# Side chains at the interface of a nanobody and a transposase domain

The target is a bacterial transposase IS110-like N-terminal domain-containing protein.

Target sequence: MNFGPVAGIDVSKSFSDMCILSPDNQIFAQTKIYHDSTSMKHAEALLKKAADAFGSRPAVVMEATSHYHLSLFQFFSDCGYDVLVVNPLQSSSMKDFSI

Starting nanobody, numbered sequentially along the chain: QVQLVESGGGLVQAGDSLRLSCAASGRTSSIIAMAWFRQAPGKEREFVAAILLIGGSTYYADSVRGRFTISKDNAKNTVNLRMNSLKSEDTAIYYCAASESFEGSGVGEPSSFDYWGQGTQVTVSS

Structure prediction before any mutation:
């Protein structure tokens, strides 16, 4: 029963893929994050657009991948987002965003 | 750093079908979405169709929905536009476009795309 927007992040060593889903499970936005400040700020700008469009901040879901997710976790947590970290076996199909 | 090359344009008769291809090269791993736009003489560039390279979601302009189909071949880094039931108003230069991010509300805007091909002419005679 999450009726707010959701951002799923498929984390990897060199970059991550972020997809923001609307409350009705449509793709609102998608981008790559190269783990630098410019691409992270762009990703956060898309999250703000989704918050404005849907009236609530997206929940951020990412996978724990050794240590590659830590900078993303820190960044979005510092911005005030609710960040959920899942283990890699449970997140292996995050690109599908299936429930 | 991404190059897009269109092919498959030509002269056809109304009611015919035509298939356009767009080959992407260079730093293609950064690309999230690819699209087709078209520009008729004296008009502004208009959106035709787009596809997300992850997940394969597709988007169409109302004027082409049901007649055109966009598809991708990730192994070849190509995107295709199959155009059925062509009309004289489909006559245009067709451009391939690609972007490193995607916003659903901005899909129809040329400014949402980072890379552009040179275009291929499609002419539909009546």
């Amino acid at each position: 029963m999450n009726f707010g927007p959701v951002a799923g992040i498929d984390v990897s060593k060199s970059f991550s893929d972020m997809c923001i889903l609307s409350p009705d499970n449509q793709i609102f936005a998608q981008t790559k994050i190269y783990h630098d400040s410019t691409s992270m700020k762009h990703a956060e700008a898309l999250l703000k657009k989704a918050a404005d469009a849907f009236g609530s901040r997206p929940a951020v879901v990412m996978e724990a991948t050794s240590h590659y997710h830590l900078s993303l976790f820190q960044f979005f947590s510092d911005c005030g987002y609710d960040v959920l970290v899942v283990n890699p076996l449970q997140s292996s199909s995050m690109k599908d965003f299936s429930i | 750093q991404v190059q897009l090359v269109e092919s498959g344009g030509g002269l056809v008769q109304a009611g015919d079908s035509l298939r356009l291809s767009c080959a992407a090269s260079g730093r293609t791993s950064s690309i999230i979405a690819m699209a087709w736009f078209r520009q008729a003489p004296g008009k502004e560039r208009e959106f035709v169709a787009a596809i997300l390279l992850i997940g394969g979601s597709t988007y169409y302009a109302d004027s082409v929905r049901g007649r055109f189909t966009i598809s991708k071949d990730n192994a070849k880094n190509t995107v295709n536009l199959r155009m059925n039931s062509l009309k004289s108003e489909d006559t245009a230069i067709y451009y391939c476009a690609a972007s490193e991010s995607f916003e659903g509300s901005g899909v129809g805007e040329p400014s949402s795309f980072d890379y552009w091909g040179q275009g291929t002419q499609v002419t539909v005679s009546s």

All structures and effects here are computed predictions about the binding interface, not measurements.

## The CDR3 and CDR1 loops

Problem: The starting nanobody, our first parent sequence, has no reliably modelled position on the target, so its contacts are unknown. What does the replacement F102Y, adding a hydroxyl in CDR3, do?

Solution: The candidate is predicted to bind worse. Its placement is also uncertain, so contacts offer no explanation.

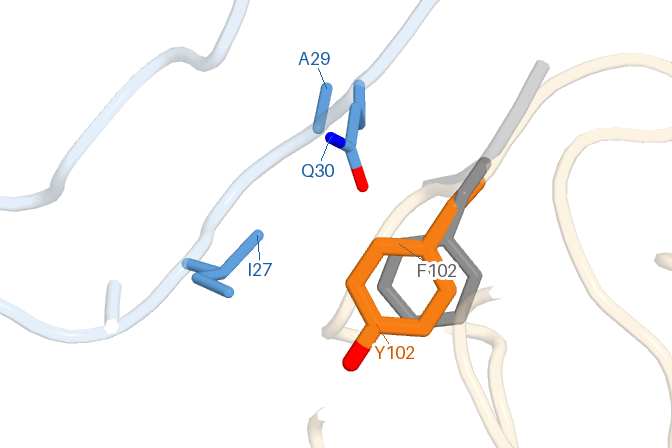
F102Y near target Ile27, Ala29 and Gln30, with the old side chain gray, the new one orange and target residues blue. Throughout, dashed lines are the polar contacts of just the one model drawn; the description keeps to bonds found in a majority of the models.

Problem: What if R27S/I31V/F102S shrinks side chains in both CDR1 and CDR3?

Solution: Predicted binding is again worse. The nanobody still finds no clear position, and no single replacement can be blamed.

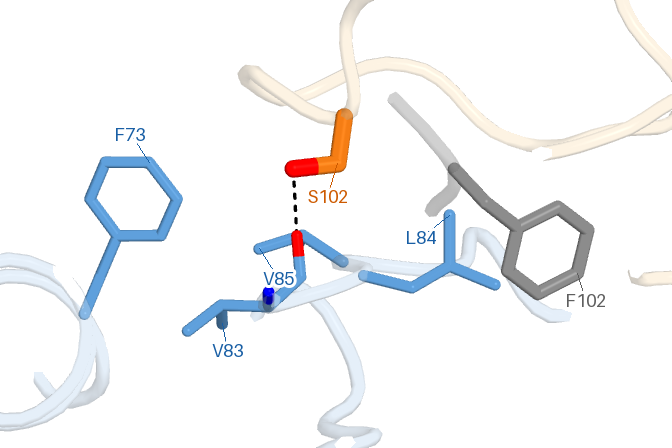
F102S near target Phe73, Val83, Leu84 and Val85, with the old binder laid onto the new pose.

Problem: Does E103Y, exchanging an acid in CDR3 for an aromatic ring, help?

Solution: It is predicted to destabilize the complex, with no trustworthy contacts to say why. The parent sequence stays.

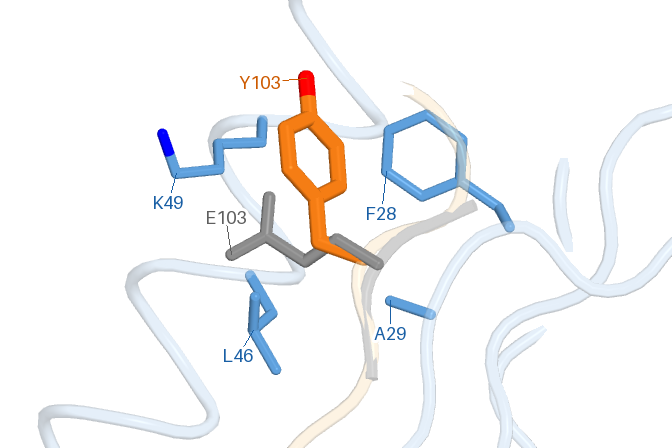
E103Y near target Phe28, Ala29, Leu46 and Lys49.

## CDR2 and CDR3 along the target surface

Problem: Ile54 in CDR2 likewise has no established partner. What happens when I54K puts a positive charge there?

Solution: This candidate is predicted to bind far better and becomes the parent sequence. The nanobody now has a defined position, with Lys54 against Asp10 and Asp17 on the target's strands and salt-bridged to Asp10. Pairing with this acidic patch, which isoleucine cannot do, probably anchors the binder.

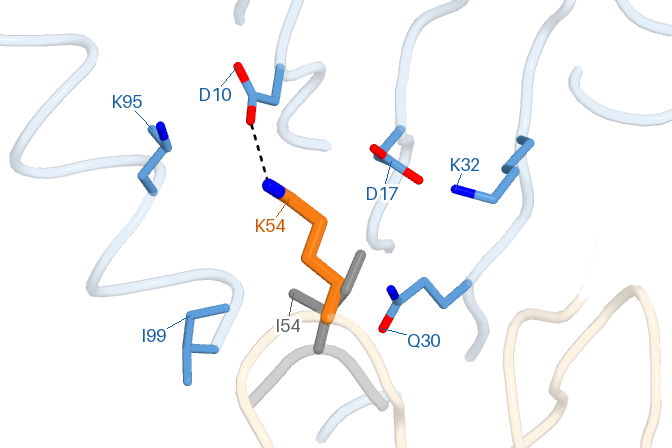
I54K with target Asp10, Asp17, Gln30 and Lys32.

Problem: Binder Glu103 now rests against Leu46 and forms a salt bridge with Lys49, both on a target helix. How does E103V fare?

Solution: The complex is predicted to be less stable. Valine only grazes target Phe28, Ala29 and Leu46, and binder Ser101 loses its hydrogen bond to target His42. The charge pair apparently goes with little in return.

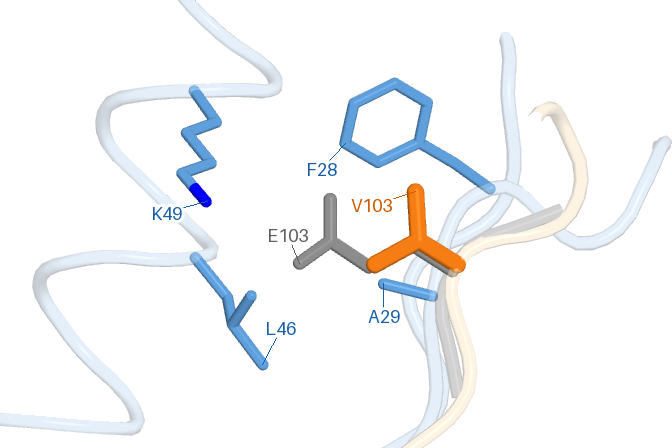
E103V with target Phe28, Ala29, Leu46 and Lys49.

Problem: Leu52 in CDR2 lies against target Ile27. What does the larger ring of L52Y do?

Solution: It is predicted to bind much worse, and the nanobody's placement becomes uncertain again. Tyrosine may be too bulky for this hydrophobic contact.

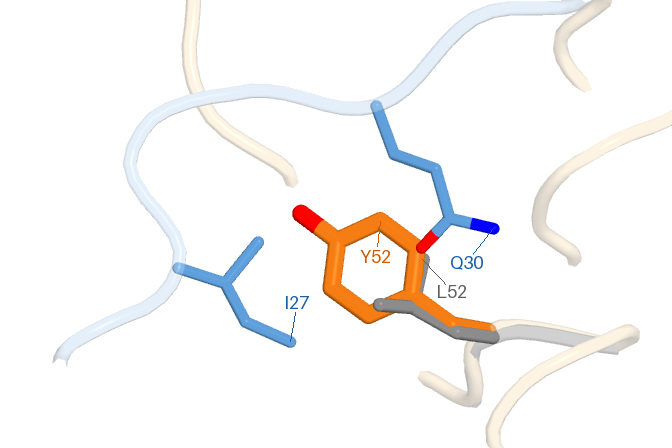
L52Y near target Ile27 and Gln30, with the variant laid onto the earlier design's pose.

Problem: Binder Ser30 brushes target Lys32 and Tyr34, and binder Tyr59 brushes target Ile27. Ser101 hydrogen-bonds to target His42 and the backbone of target Gln30. What comes of S30D/Y59F/S101T?

Solution: Predicted binding is about unchanged, so the parent sequence stays. Asp30 hydrogen-bonds to target Tyr34, while Phe59 makes no lasting contact. Thr101 hydrogen-bonds to target Thr31 and nestles against His42 and Leu46. Gains and losses may cancel.

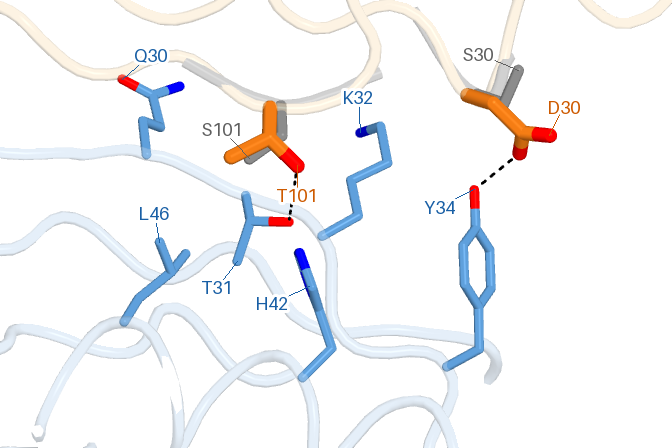
S101T and S30D with target Thr31, Tyr34, His42 and Leu46.

Problem: What does S101T do alone to the serine that links target Gln30 and His42?

Solution: It is predicted to stabilize the complex and is carried forward. Threonine keeps the hydrogen bond to His42, though not the one to Gln30, and adds contact with target Leu46. Its extra methyl group likely suits this partly polar, partly hydrophobic spot. S30D, Y59F or both presumably offset that benefit before.

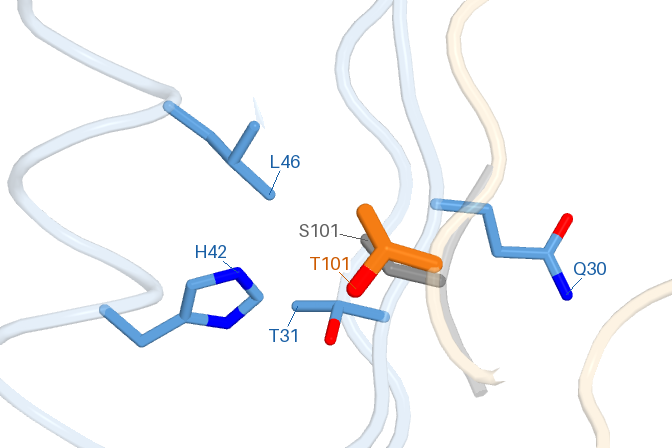
S101T with target Gln30, Thr31, His42 and Leu46.

## The edges of the site

Problem: Ser57 in CDR2 only skims target Ile27. Does the longer side chain of S57N matter?

Solution: The candidate is predicted to bind about as well and is not kept. Asparagine sits more closely against Ile27, but a polar amide probably gains little from a hydrocarbon neighbor.

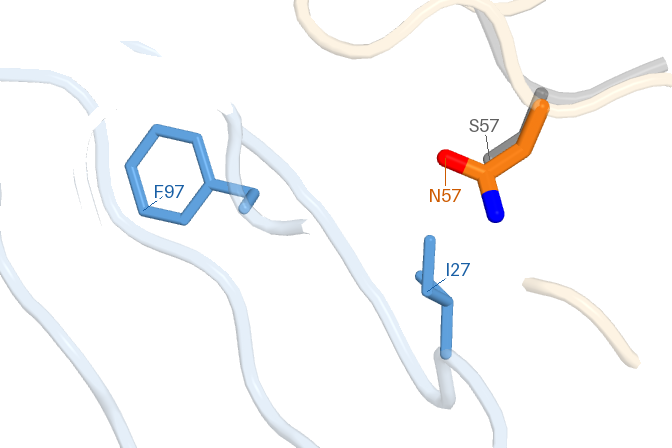
S57N with target Ile27 and Phe97.

Problem: Binder Gly55, next to Lys54, makes no consistent target contact. What if G55V gives it a side chain?

Solution: Predicted binding is worse. Valine only brushes target Ile27 and Gln30, although Lys54 gains a salt bridge to target Asp17. These contacts do not explain the loss; the loop may need a backbone shape that glycine adopts more easily.

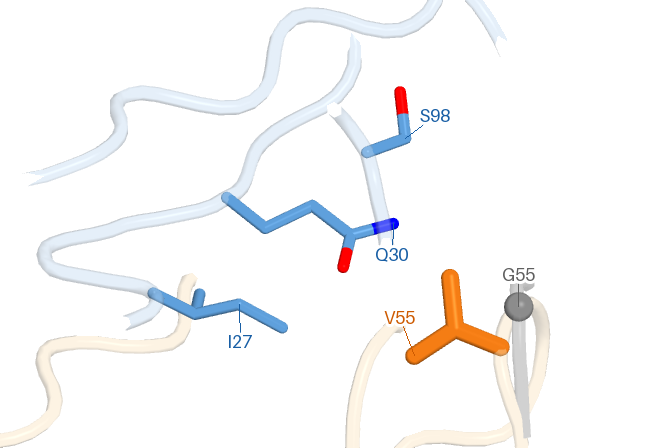
G55V with target Ile27, Gln30 and Ser98.

Problem: Gly104 in CDR3 forms a backbone-to-backbone hydrogen bond with target Phe28. What does G104L do?

Solution: This replacement is predicted to stabilize the complex and joins the parent sequence. The backbone bond survives, and leucine now lies against Phe28, probably burying hydrophobic surface that glycine left uncovered.

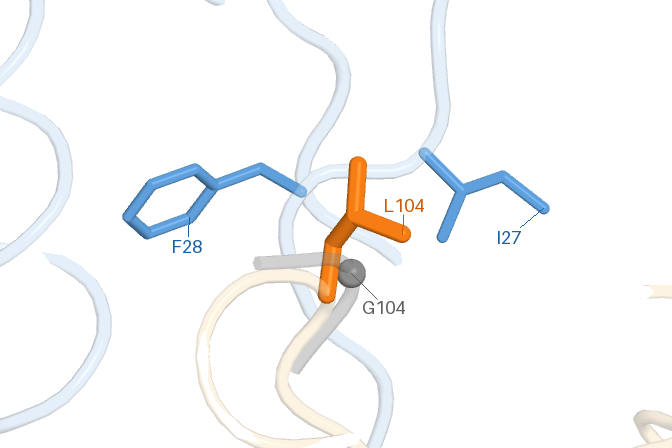
G104L with target Ile27 and Phe28.

Problem: Ser30 in CDR1 lightly contacts target Lys32 and Tyr34. What does an added methyl, S30T, change?

Solution: Predicted stability is essentially the same, and serine stays. Threonine makes the same glancing contacts, so the methyl seems to find nothing to cover.

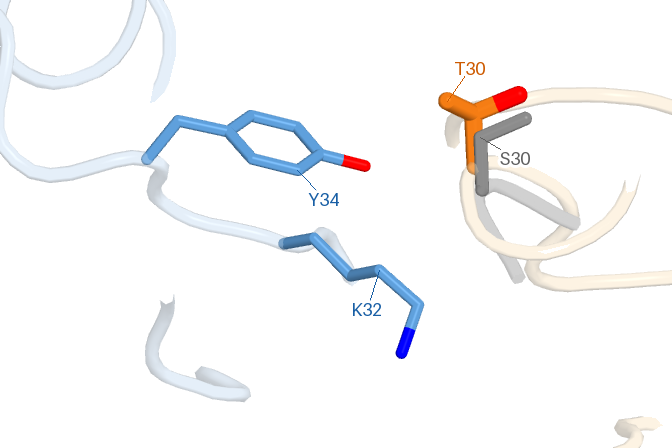
S30T with target Lys32 and Tyr34.

## The charged contacts and their neighbors

Problem: Binder Glu103 still touches target Leu46 and pairs with target Lys49. How does E103Y fare in the current parent sequence?

Solution: It is predicted to bind far worse. Tyrosine lies against target Phe28 and Lys49, but the salt bridge and the Leu46 contact are gone. In this loop, the ring's packing apparently cannot repay those losses.

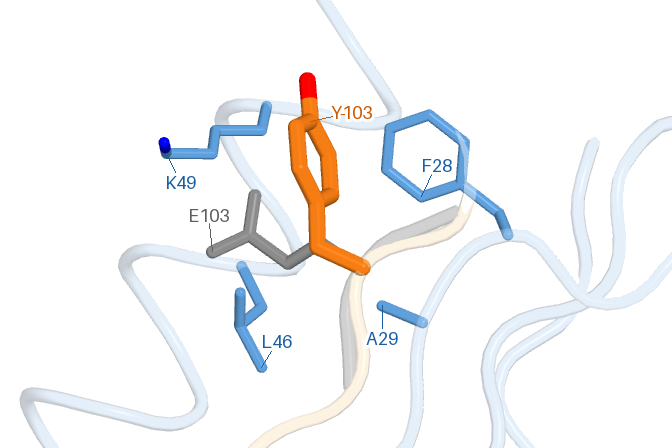
E103Y with target Phe28, Ala29, Leu46 and Lys49.

Problem: Binder Gly55 still has no regular partner. What does G55V do now that Leu104 is present?

Solution: Once more it is predicted to destabilize the complex. Valine again just grazes target Ile27 and Gln30, consistent with a cost in loop shape.

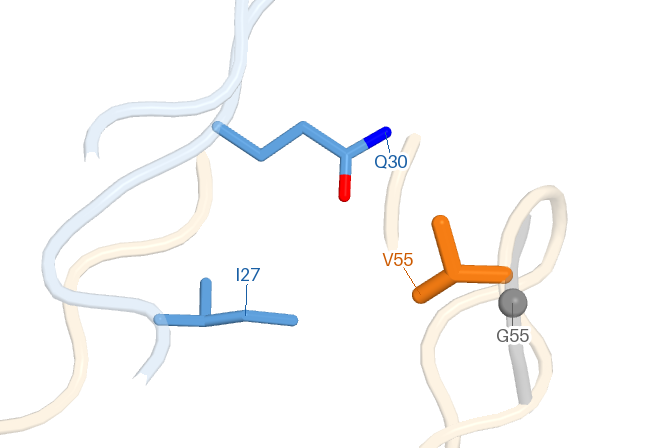
G55V with target Ile27 and Gln30.

Problem: Binder Lys54 now forms salt bridges with target Asp10 and Asp17. How does K54R compare?

Solution: The two are predicted to bind about equally, and lysine stays. Arginine keeps the salt bridges and also reaches target Phe97. The positive charge seems to matter more than which group carries it.

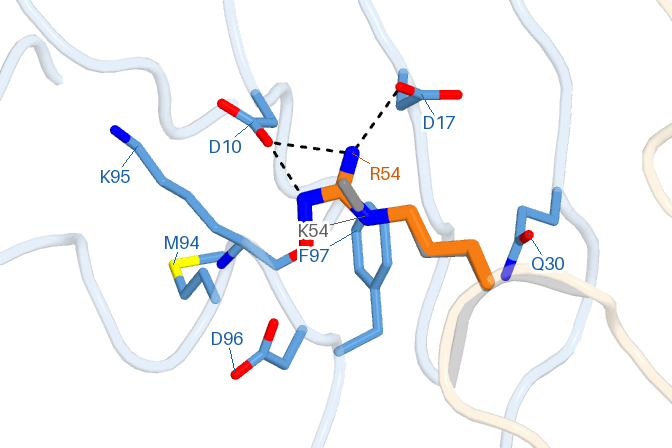
K54R with target Asp10, Asp17 and Phe97.

## The loops facing the target strand

Problem: Binder Phe102 rests on target Ile27, and its backbone hydrogen-bonds to that of target Gln30. What happens with F102L, which is hydrophobic but not aromatic?

Solution: The candidate is predicted to bind much worse. The backbone bond remains, but position 102 loses Ile27. New contacts appear nearby: a backbone hydrogen bond between Glu100 and target Thr31, Glu103 against target Lys49, and Leu104 against Ile27. They apparently cannot substitute for the broad phenyl ring.

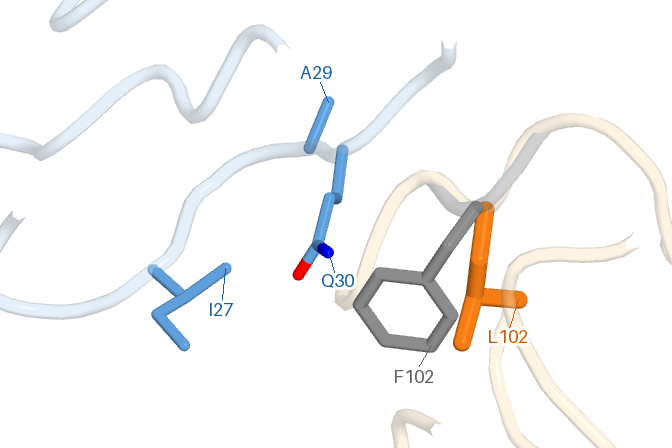
F102L with target Ile27, Ala29 and Gln30.

Problem: Binder Ser29 skims target Lys32 and Tyr34, Leu52 contacts target Ile27, and Leu104 both hydrogen-bonds to and covers target Phe28. What does S29H/L52Y/L104V do?

Solution: It is predicted to destabilize the complex greatly, leaving no dependable placement. L52Y alone did the same earlier and may be enough, so we learn little about the other replacements.

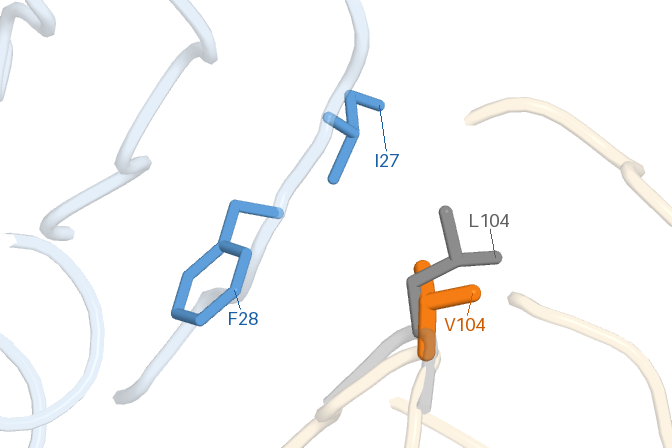
L104V near target Ile27 and Phe28.

Problem: Binder Ile32 lies along target Gln30, Thr31 and Lys32, while Leu52 and Phe102 share target Ile27. What follows from I32L/L52K/F102W?

Solution: Predicted binding is far worse, and the nanobody's position is again unresolved. Altered branching, a charge beside Ile27 or a larger ring could each disturb the fit, but this candidate cannot separate them.

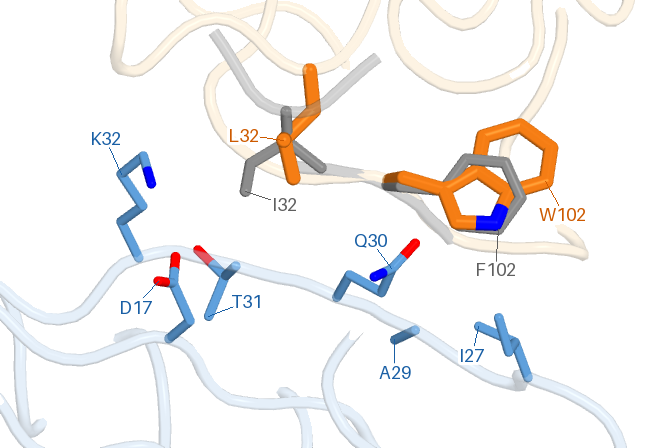
F102W and I32L near target Ile27, Gln30, Thr31 and Lys32.

Problem: Binder Glu100 brushes target Thr31 and Lys32, Glu103 touches target Leu46 and pairs with Lys49, and Ser105 has no stable contact. How does E100L/E103Y/S105P fare?

Solution: This candidate is predicted to bind better and becomes the parent sequence. Leu100 only grazes target Thr31. Tyr103 lies against target Phe28 and Lys49, Pro105 also meets Phe28, and Phe102 gains contact with target Ala29. Since E103Y alone was predicted to be far worse, its companions must change the balance. Proline may stiffen the loop and complete a hydrophobic cluster around Phe28, but neither it nor E100L is tested alone.

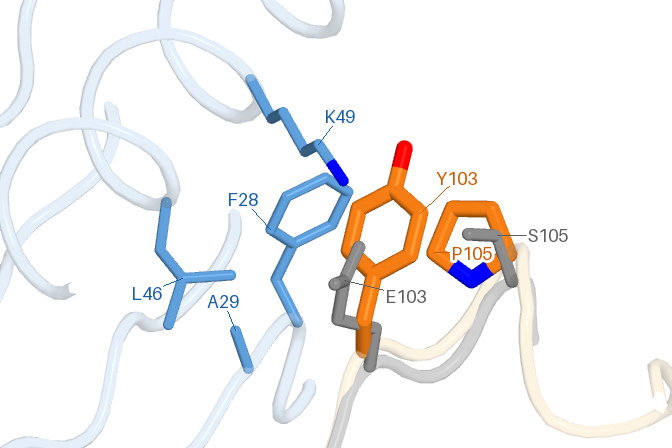
E103Y and S105P with target Phe28, Ala29, Leu46 and Lys49.

## What the target wants from a binder

The best design carries I54K/E100L/S101T/E103Y/G104L/S105P. It has a confidently modelled interface and is predicted to bind far better than the starting nanobody.

Final sequence: QVQLVESGGGLVQAGDSLRLSCAASGRTSSIIAMAWFRQAPGKEREFVAAILLKGGSTYYADSVRGRFTISKDNAKNTVNLRMNSLKSEDTAIYYCAASLTFYLPGVGEPSSFDYWGQGTQVTVSS

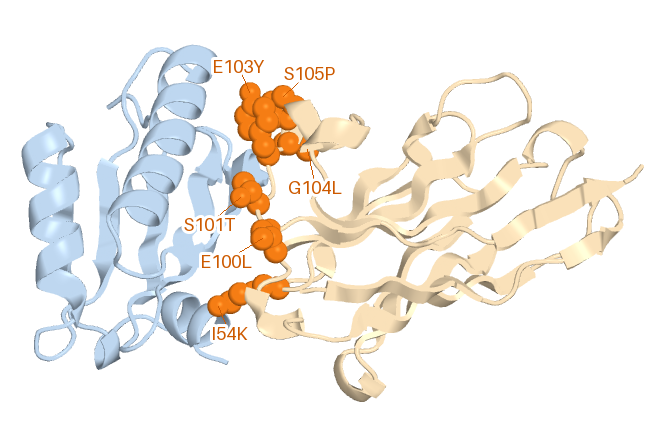
The whole final complex, with the target pale blue, the binder pale orange and side chains that differ from the start as orange spheres.

The predictions favor a positive side chain, lysine or arginine, at binder position 54, facing target Asp10 and Asp17. They also favor a CDR3 that follows the target strand, with backbone hydrogen bonds from Phe102 to target Gln30 and from Leu104 to target Phe28.

Hydrophobic side chains cover that strand. Leu52 and Phe102 meet target Ile27, Leu104 meets target Phe28, and Ile32 lies along target Gln30 to Lys32. At position 101, threonine suits both hydrogen bonding to target Thr31 and His42 and packing against Leu46. Position 103 depends on its neighbors: glutamate paired with target Lys49 is preferred to valine or tyrosine as single replacements, while tyrosine is favored only together with Leu100 and Pro105.

The predictions argue against tyrosine at 52, valine at 55 and leucine at 102. Conservative changes at the peripheral positions 30 and 57 make little difference, so a new contact alone does not guarantee better predicted binding.